Engineer: The target is a DCD domain-containing protein from Planctomycetota, possibly just one domain of it.

Target sequence: MTSQTFIFECSSSTYLDCVEKNLFGSNKPWPLEIKTGDYLLLHHYEIGGLLGLWQATSNGGKNLVPKVWGGKFPYQVKVKLVIPKVTDVPKSVLKKLGIDAAIGRFDNCVDEDTAEDLIRSLLGAAS

Starting nanobody, numbered sequentially along the chain: DVQLVESGGGLVQPGGSLRLSCAASESISSIFFLAWYRQGPGEQRELVAVIFRSGSTIYADSVKGRFTISRDNAKNMVYLLMSNLRPEDTAVYYCNRLQEEPWGQGTQVTVSS

The predicted pose of the binder on its target:
């Protein structure tokens, strides 16, 4: 079984729901590819940081919890927090992903090498 | 469901060495990362070392240069080689995939003169 890693975006206005409801969501359908056991990262684009390592406790689906976020993010996955650490996103990772530098968003699946880099940053270990 | 069983703990003098083993019930070759944790008396469980499927490793600052994590995919084993042990390394050591319940029984390491 090969787990994948996905990144979700949040803001100050959506962060609390993610934590309280153990739910991540997107307005785009890529979360439908998520399987139980996949790893998930939560990027707070206003602060510019990663808020923990999470794991999917469900397959991705549409409207798993109806009307959360006013229905704006219907493609969802249930989650649990695994590593409760916070870090900045390394600039080398932003460059590798080709993310728009103006807003720094990168919500989708990342390759295994990128996932390792991000998890290493979360754990604070020197490479 | 992968079962992880820790062994190899014991009583050792300061400055000594010990190798812990983590035996998996199924193939570990596809597991993204495996980790050793430890819990000292009255303390919270803490991360000690991580090994990714790629072979890349991460260590807690308190054990860098003294501990080495490794994996043997052919034997379905993860190891923690502990060198230059100190009394503060005394703990129950656990092997786990990603803080998954249930935790194993662990293996006790006691560093005492």
């Amino acid at each position: 079984m090969t787990s994948q890693t996905f990144i979700f975006e949040c803001s100050s206005s959506t962060y609390l729901d993610c934590v309280e409801k153990n739910l991540f969501g997107s307005n785009k359908p890529w979360p439908l590819e998520i399987k139980t056991g996949d790893y998930l990262l939560l990027h707070h684009y206003e602060i510019g940081g990663l808020l923990g390592l999470w794991q999917a406790t469900s397959n991705g689906g549409k409207n798993l919890v109806p009307k959360v976020w006013g229905g704006k993010f219907p493609y969802q996955v249930k989650v649990k927090l695994v590593i409760p650490k916070v870090t900045d996103v390394p600039k080398s990772v932003l460059k590798k992903l080709g993310i728009d530098a103006a807003i720094g968003r990168f919500d989708n699946c990342v390759d295994e090498d990128t996932a390792e880099d991000l998890i290493r940053s979360l754990l604070g270990a020197a490479s | 469901d992968v079962q992880l069983v820790e062994s190899g703990g014991g009583l050792v003098q300061p400055g000594g060495s010990l190798r812990l083993s983590c035996a998996a019930s199924e193939s570990i070759s596809s597991i993204f990362f495996l980790a050793w944790y430890r819990q000292g008396p009255g303390e919270q469980r803490e991360l000690v070392a991580v090994i990714f499927r790629s072979g890349s490793t991460i260590y807690a600052d308190s054990v860098k240069g003294r501990f080495t994590i490794s994996r043997d995919n052919a034997k379905n084993m993860v190891y923690l080689l502990m060198s230059n042990l100190r009394p503060e390394d005394t703990a129950v050591y656990y092997c786990n995939r990603l803080q998954e319940e249930p935790w194993g029984q662990g293996t006790q390491v006691t560093v005492s003169s």

Analyst: All structures and binding effects here are predicted by computation, not measured in a laboratory.

Engineer: The first step is F33->I/Q99->G, in the binder's CDR1 and CDR3. What happens?

Analyst: Predicted affinity rises sharply, and both edits are carried forward. The binder's F33 lies against the target's L53 and I119, whereas the smaller I33 meets target Y39. Q99 rests on target V82, while G99 only grazes K80. Less bulk may let the loops settle better, but neither edit can be credited alone.

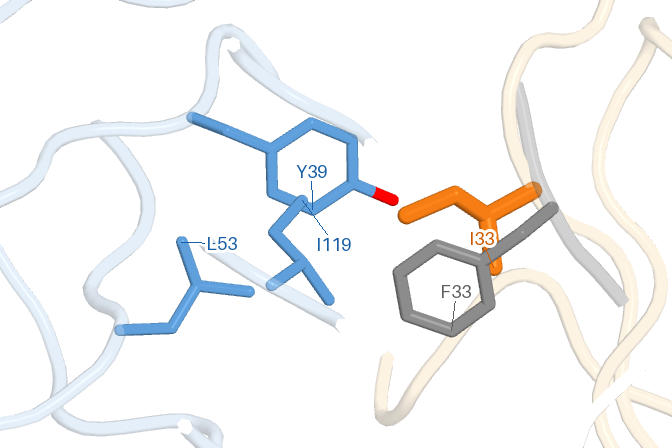
F33->I with Y39, L53 and I119, showing the old side chain in gray, the new one in orange and target residues in blue. Here and below, any dashes link polar atoms that lie close in one sampled model; the text follows the consensus of the predictions, so the two can differ.

Engineer: What does S30->L do in CDR1?

Analyst: Predicted binding is essentially unchanged, so S30 stays. The serine only brushes the target's M1 and T2. With leucine, the backbone hydrogen-bonds to T2, and binder L98 gains contact with target Y39. A backbone bond needs no particular side chain, which may explain why leucine adds nothing.

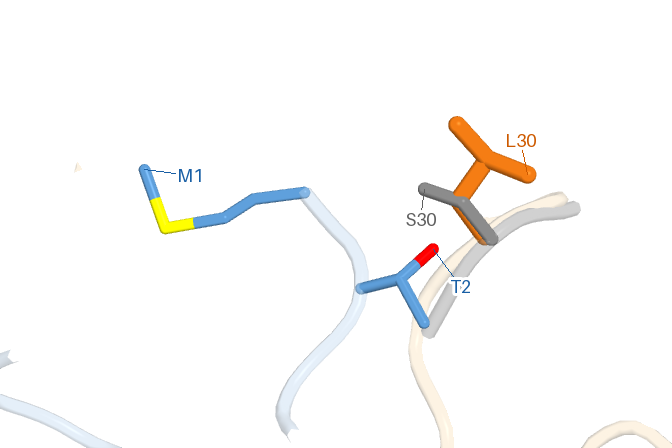
S30->L beside the target's M1 and T2.

Engineer: And F52->Y, in CDR2?

Analyst: Predicted affinity falls steeply, and the edit is dropped. F52 lies against E116 and I119 on a target helix. Tyrosine adds only a hydroxyl, which may be hard to accommodate there, but the variant has no reliable modelled placement, so its contacts cannot tell us.

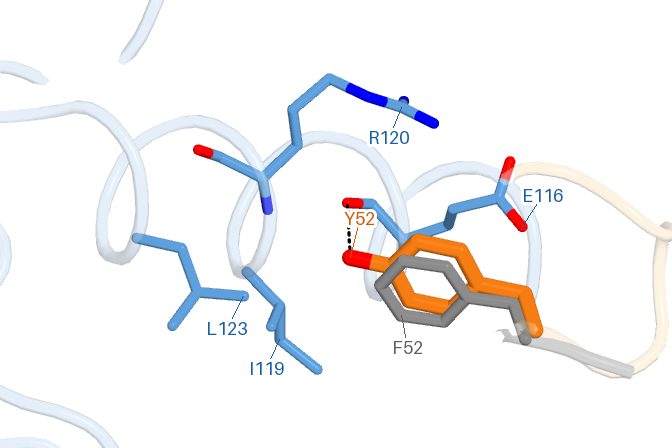
F52->Y with the target's E116, I119, R120 and L123.

Engineer: How does F32->I fare in CDR1?

Analyst: Predicted binding is greatly reduced, so F32 remains. Its ring spans the target's Y39 and the helix residues E112, A115, E116 and I119, while isoleucine reaches only Y39. Binder R53 and S56 also lose hydrogen bonds to target T2 and E116, and binder E100 leaves target Q55. The ring seems to anchor the surrounding interface.

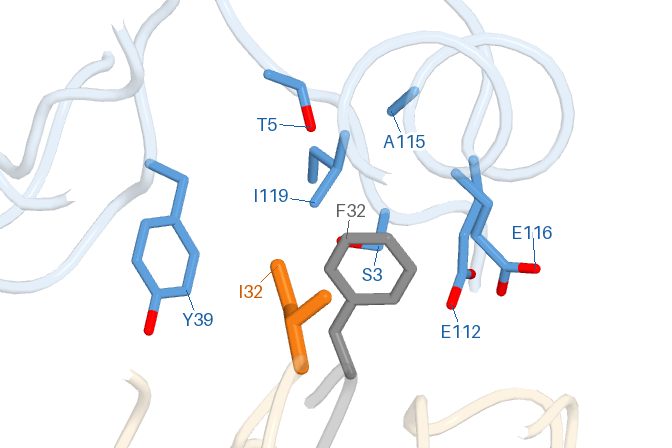
F32->I among the target's Y39, E112, A115, E116 and I119.

Engineer: What about R53->S in CDR2?

Analyst: Predicted affinity falls, and the arginine is kept. R53 forms a salt bridge with the target's E112 and a hydrogen bond to T2. Serine, short and uncharged, hardly reaches E112, so the lost charge pairing is a likely cause.

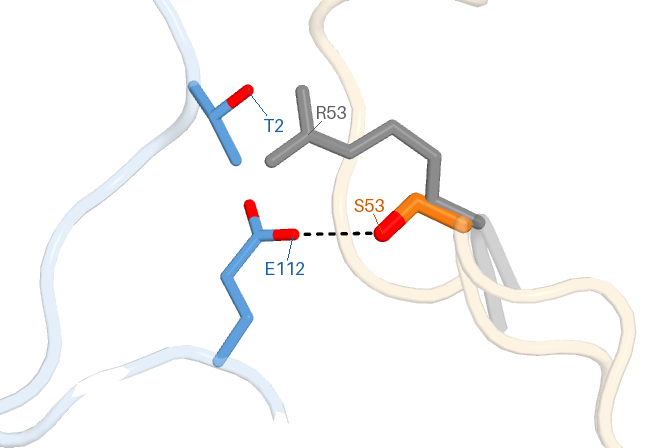
R53->S near the target's T2 and E112.

Engineer: Next is I58->V, also in CDR2.

Analyst: Predicted binding is improved, and V58 joins the best design so far. Valine sits against the target's R120 and L123 just as isoleucine does. Elsewhere, new contacts form between binder I33 and target I119, binder V50 and target L123, and binder L98 and target Y39. Removing one carbon may let the surfaces fit more closely.

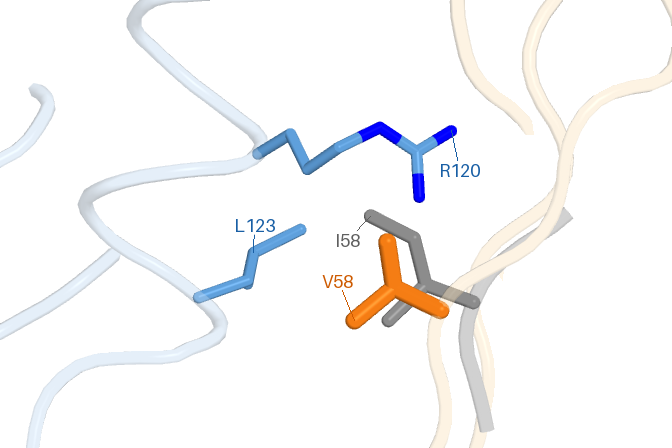
I58->V against the target's R120 and L123.

Engineer: What comes of V50->F in the same loop?

Analyst: There is a large fall in predicted affinity, so V50 stays. Both valine and phenylalanine contact the target's L123, and the ring finds no new partner. Crowding is plausible, though the contacts alone don't explain the loss.

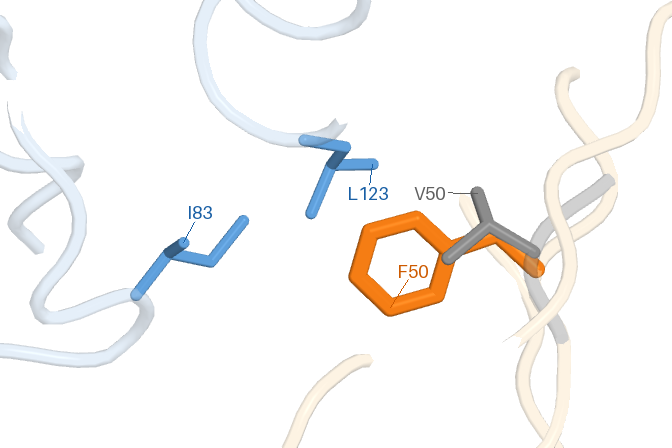
V50->F with the target's I83 and L123.

Engineer: And V50->W?

Analyst: Predicted binding is again much reduced, and the edit is discarded. Tryptophan still touches the target's L123, and binder L98 gains a backbone hydrogen bond to target Q55, but binder V58 comes away from target R120. Taken together, the two aromatic variants suggest room for only a compact side chain.

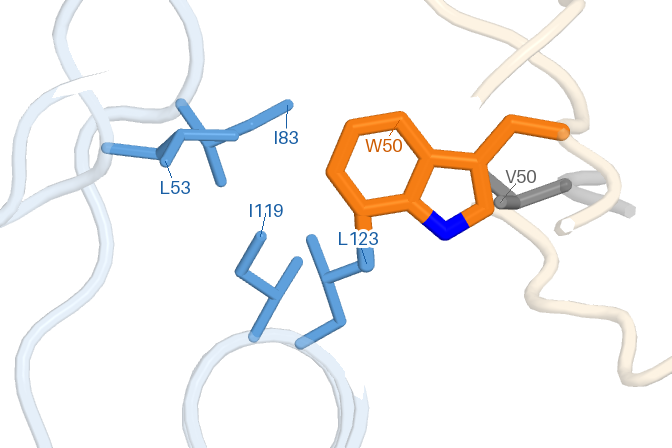
V50->W with the target's L53, I83, I119 and L123.

Engineer: Back at the binder's position 53, what does R53->K do?

Analyst: It leaves predicted binding about the same, and R53 is retained. Lysine preserves the salt bridge to the target's E112, although binder S30 loses its backbone hydrogen bond to target T2. Set beside the serine result, this suggests that a long, positive side chain matters more than arginine specifically.

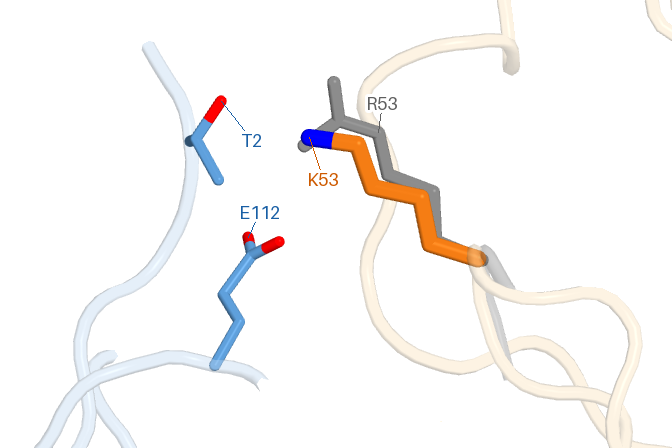
R53->K near the target's T2 and E112.

Engineer: The next step pairs F32->Y/T57->Q, in CDR1 and CDR2.

Analyst: Predicted affinity falls a long way, and neither edit is kept. Y32 retains most of the phenylalanine's contacts and hydrogen-bonds to the target backbone at E112 and E116, but loses A115. Q57 keeps the threonine's backbone bond to target R120, while binder S30 loses its bond to target T2. The hydroxyl may shift the ring out of a snug fit, though the two edits aren't separated here.

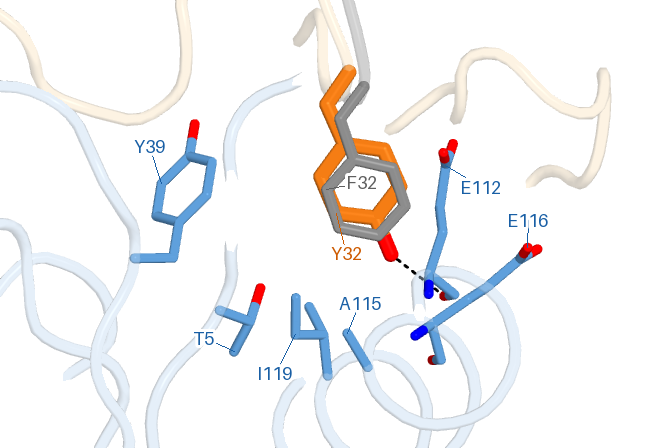
F32->Y among the target's Y39, E112, A115, E116 and I119.

Engineer: What happens with I33->G/S56->K, in the same two loops?

Analyst: Predicted binding is reduced, so both are set aside. Glycine gives up I33's contacts with the target's Y39 and I119. S56 hydrogen-bonds to target E116 and R120, whereas K56 forms a salt bridge with D117 but lies against the like-charged R120. The binder's L47 gains target I83 and L123, and its F52 gains R120, while its V50 loses L123. Lost packing, charge repulsion or both could be responsible.

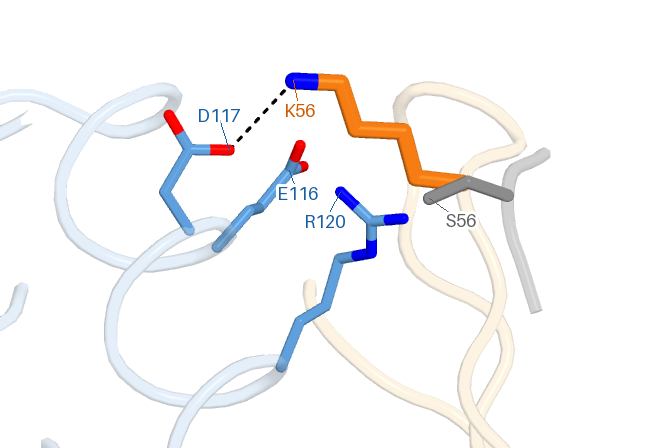
S56->K with the target's E116, D117 and R120.

Engineer: How about E100->F in CDR3?

Analyst: Predicted affinity rises, and F100 becomes part of the best design so far. The glutamate scarcely contacts the target's Q55 and K80, while the ring settles onto G37 and Q55. Binder L98 also gains a backbone hydrogen bond to target Y39 and contact with V82. Glycine has no side chain, so G37 probably leaves a patch of strand open for a flat ring.

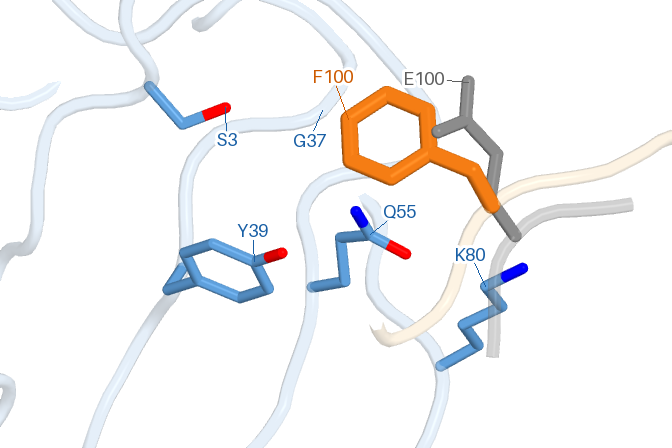
E100->F with the target's G37, Y39, Q55 and K80.

Engineer: What does F52->L do in CDR2?

Analyst: Predicted binding is heavily reduced, so F52 remains. Leucine keeps the target's E116 but loses I119. The binder's S30, S56 and T57 lose hydrogen bonds to target T2, E116 and R120, respectively. A new backbone bond from binder S54 to target E116 and contact between binder L98 and target I83 don't compensate. Given the tyrosine result, this site seems to need phenylalanine's particular shape and nonpolar ring.

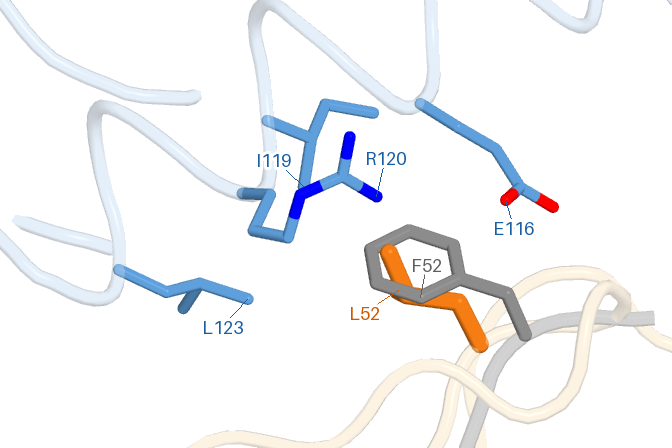
F52->L with the target's E116, I119, R120 and L123.

Engineer: And I33->L/F52->V, in CDR1 and CDR2?

Analyst: Predicted affinity falls sharply, and neither edit is adopted. In the best design so far, I33 touches the target's Y39 and I119, and F52 touches E116 and I119. The variant's position on the target is too uncertain to read new contacts. Losing F52 would fit the earlier results, but the effect of L33 is unknown.

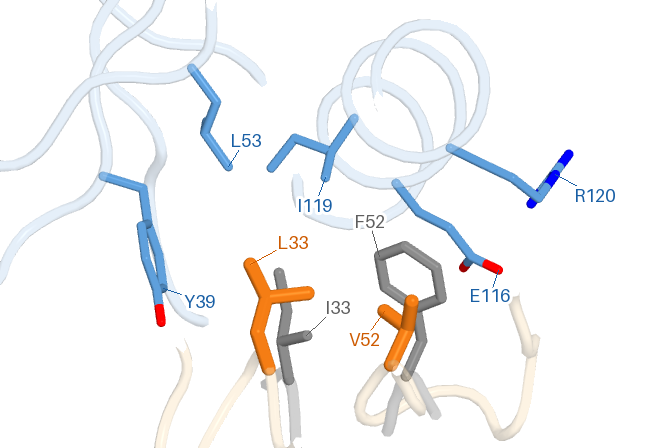
I33->L/F52->V with the target's Y39, L53, E116, I119 and R120.

Engineer: What about F32->V/R97->H, in CDR1 and CDR3?

Analyst: Here predicted binding is much reduced, and both edits are dropped. Valine replaces the ring that links the target's Y39 to the helix, while R97 only skims the target's M1 and S3. No dependable binding arrangement emerges. The isoleucine result makes position 32 the likelier cause, without clearing the histidine.

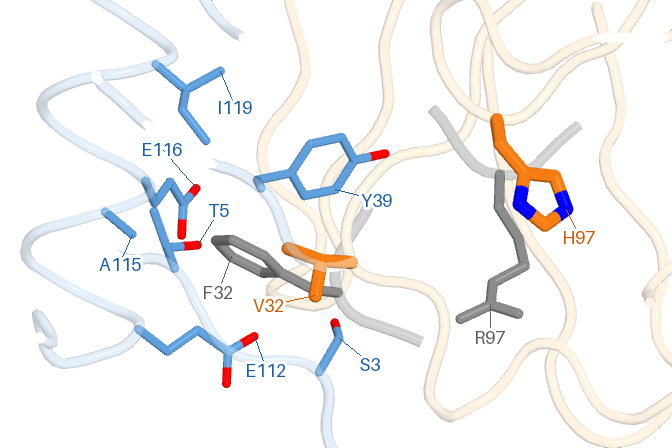
F32->V/R97->H with the target's S3, Y39, E112, A115, E116 and I119.

Engineer: How does T57->W fare in CDR2?

Analyst: Predicted binding is effectively unchanged, and T57 stays. Both residues hydrogen-bond to the target's R120 through their backbone, and binder F52 gains contact with R120. The side chain seems to matter little, which hints that F32->Y drove the loss when paired with T57->Q.

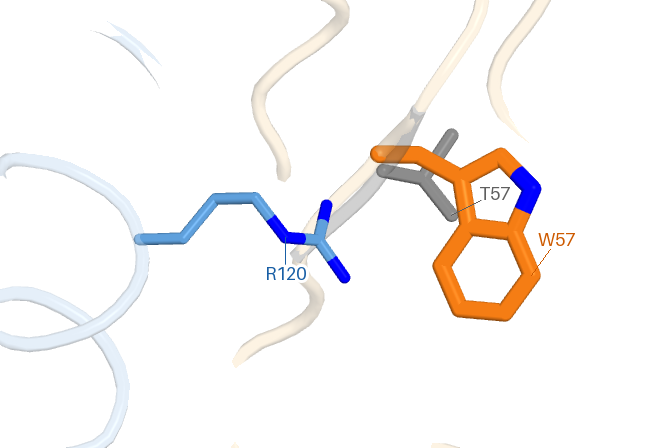
T57->W beside the target's R120.

Engineer: Which design is best overall?

Analyst: The one carrying F33->I/I58->V/Q99->G/E100->F. Its predicted affinity is far above that of the starting design, and its interface is modelled with confidence.

Final sequence: DVQLVESGGGLVQPGGSLRLSCAASESISSIFILAWYRQGPGEQRELVAVIFRSGSTVYADSVKGRFTISRDNAKNMVYLLMSNLRPEDTAVYYCNRLGFEPWGQGTQVTVSS

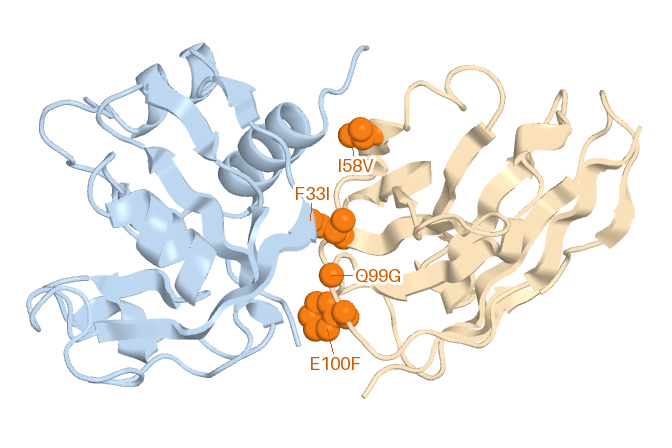
The whole final complex, with the target in pale blue, the binder in pale orange and side chains that differ from the start as orange spheres.

Engineer: So what does this target want from a binder?

Analyst: The predictions favor close coverage of the target's helix from E112 to L123 and of the neighboring strands. Phenylalanines at binder positions 32 and 52 appear central, both meeting target E116 and I119, with binder I33 alongside on target Y39 and I119. Compact valines at binder positions 50 and 58 suit target L123.

Around that core, they favor arginine or lysine at binder position 53, opposite target E112. Serines at binder positions 54 and 56 supply hydrogen bonds to target E116, and the latter also to R120. In CDR3, L98 lies on target V82, G99 bonds to target K80 through its backbone, and a ring at position 100 covers target G37 and Q55. Binder positions 30 and 57 work through their backbones and each tolerates a larger side chain.

The predictions argue against aliphatic residues or tyrosine in place of F32 or F52, aromatic bulk at binder position 50, and losing the charge at 53. Stripping the side chain from 33 or placing a lysine at 56, next to target R120, also looks unfavorable, though those edits appear only together.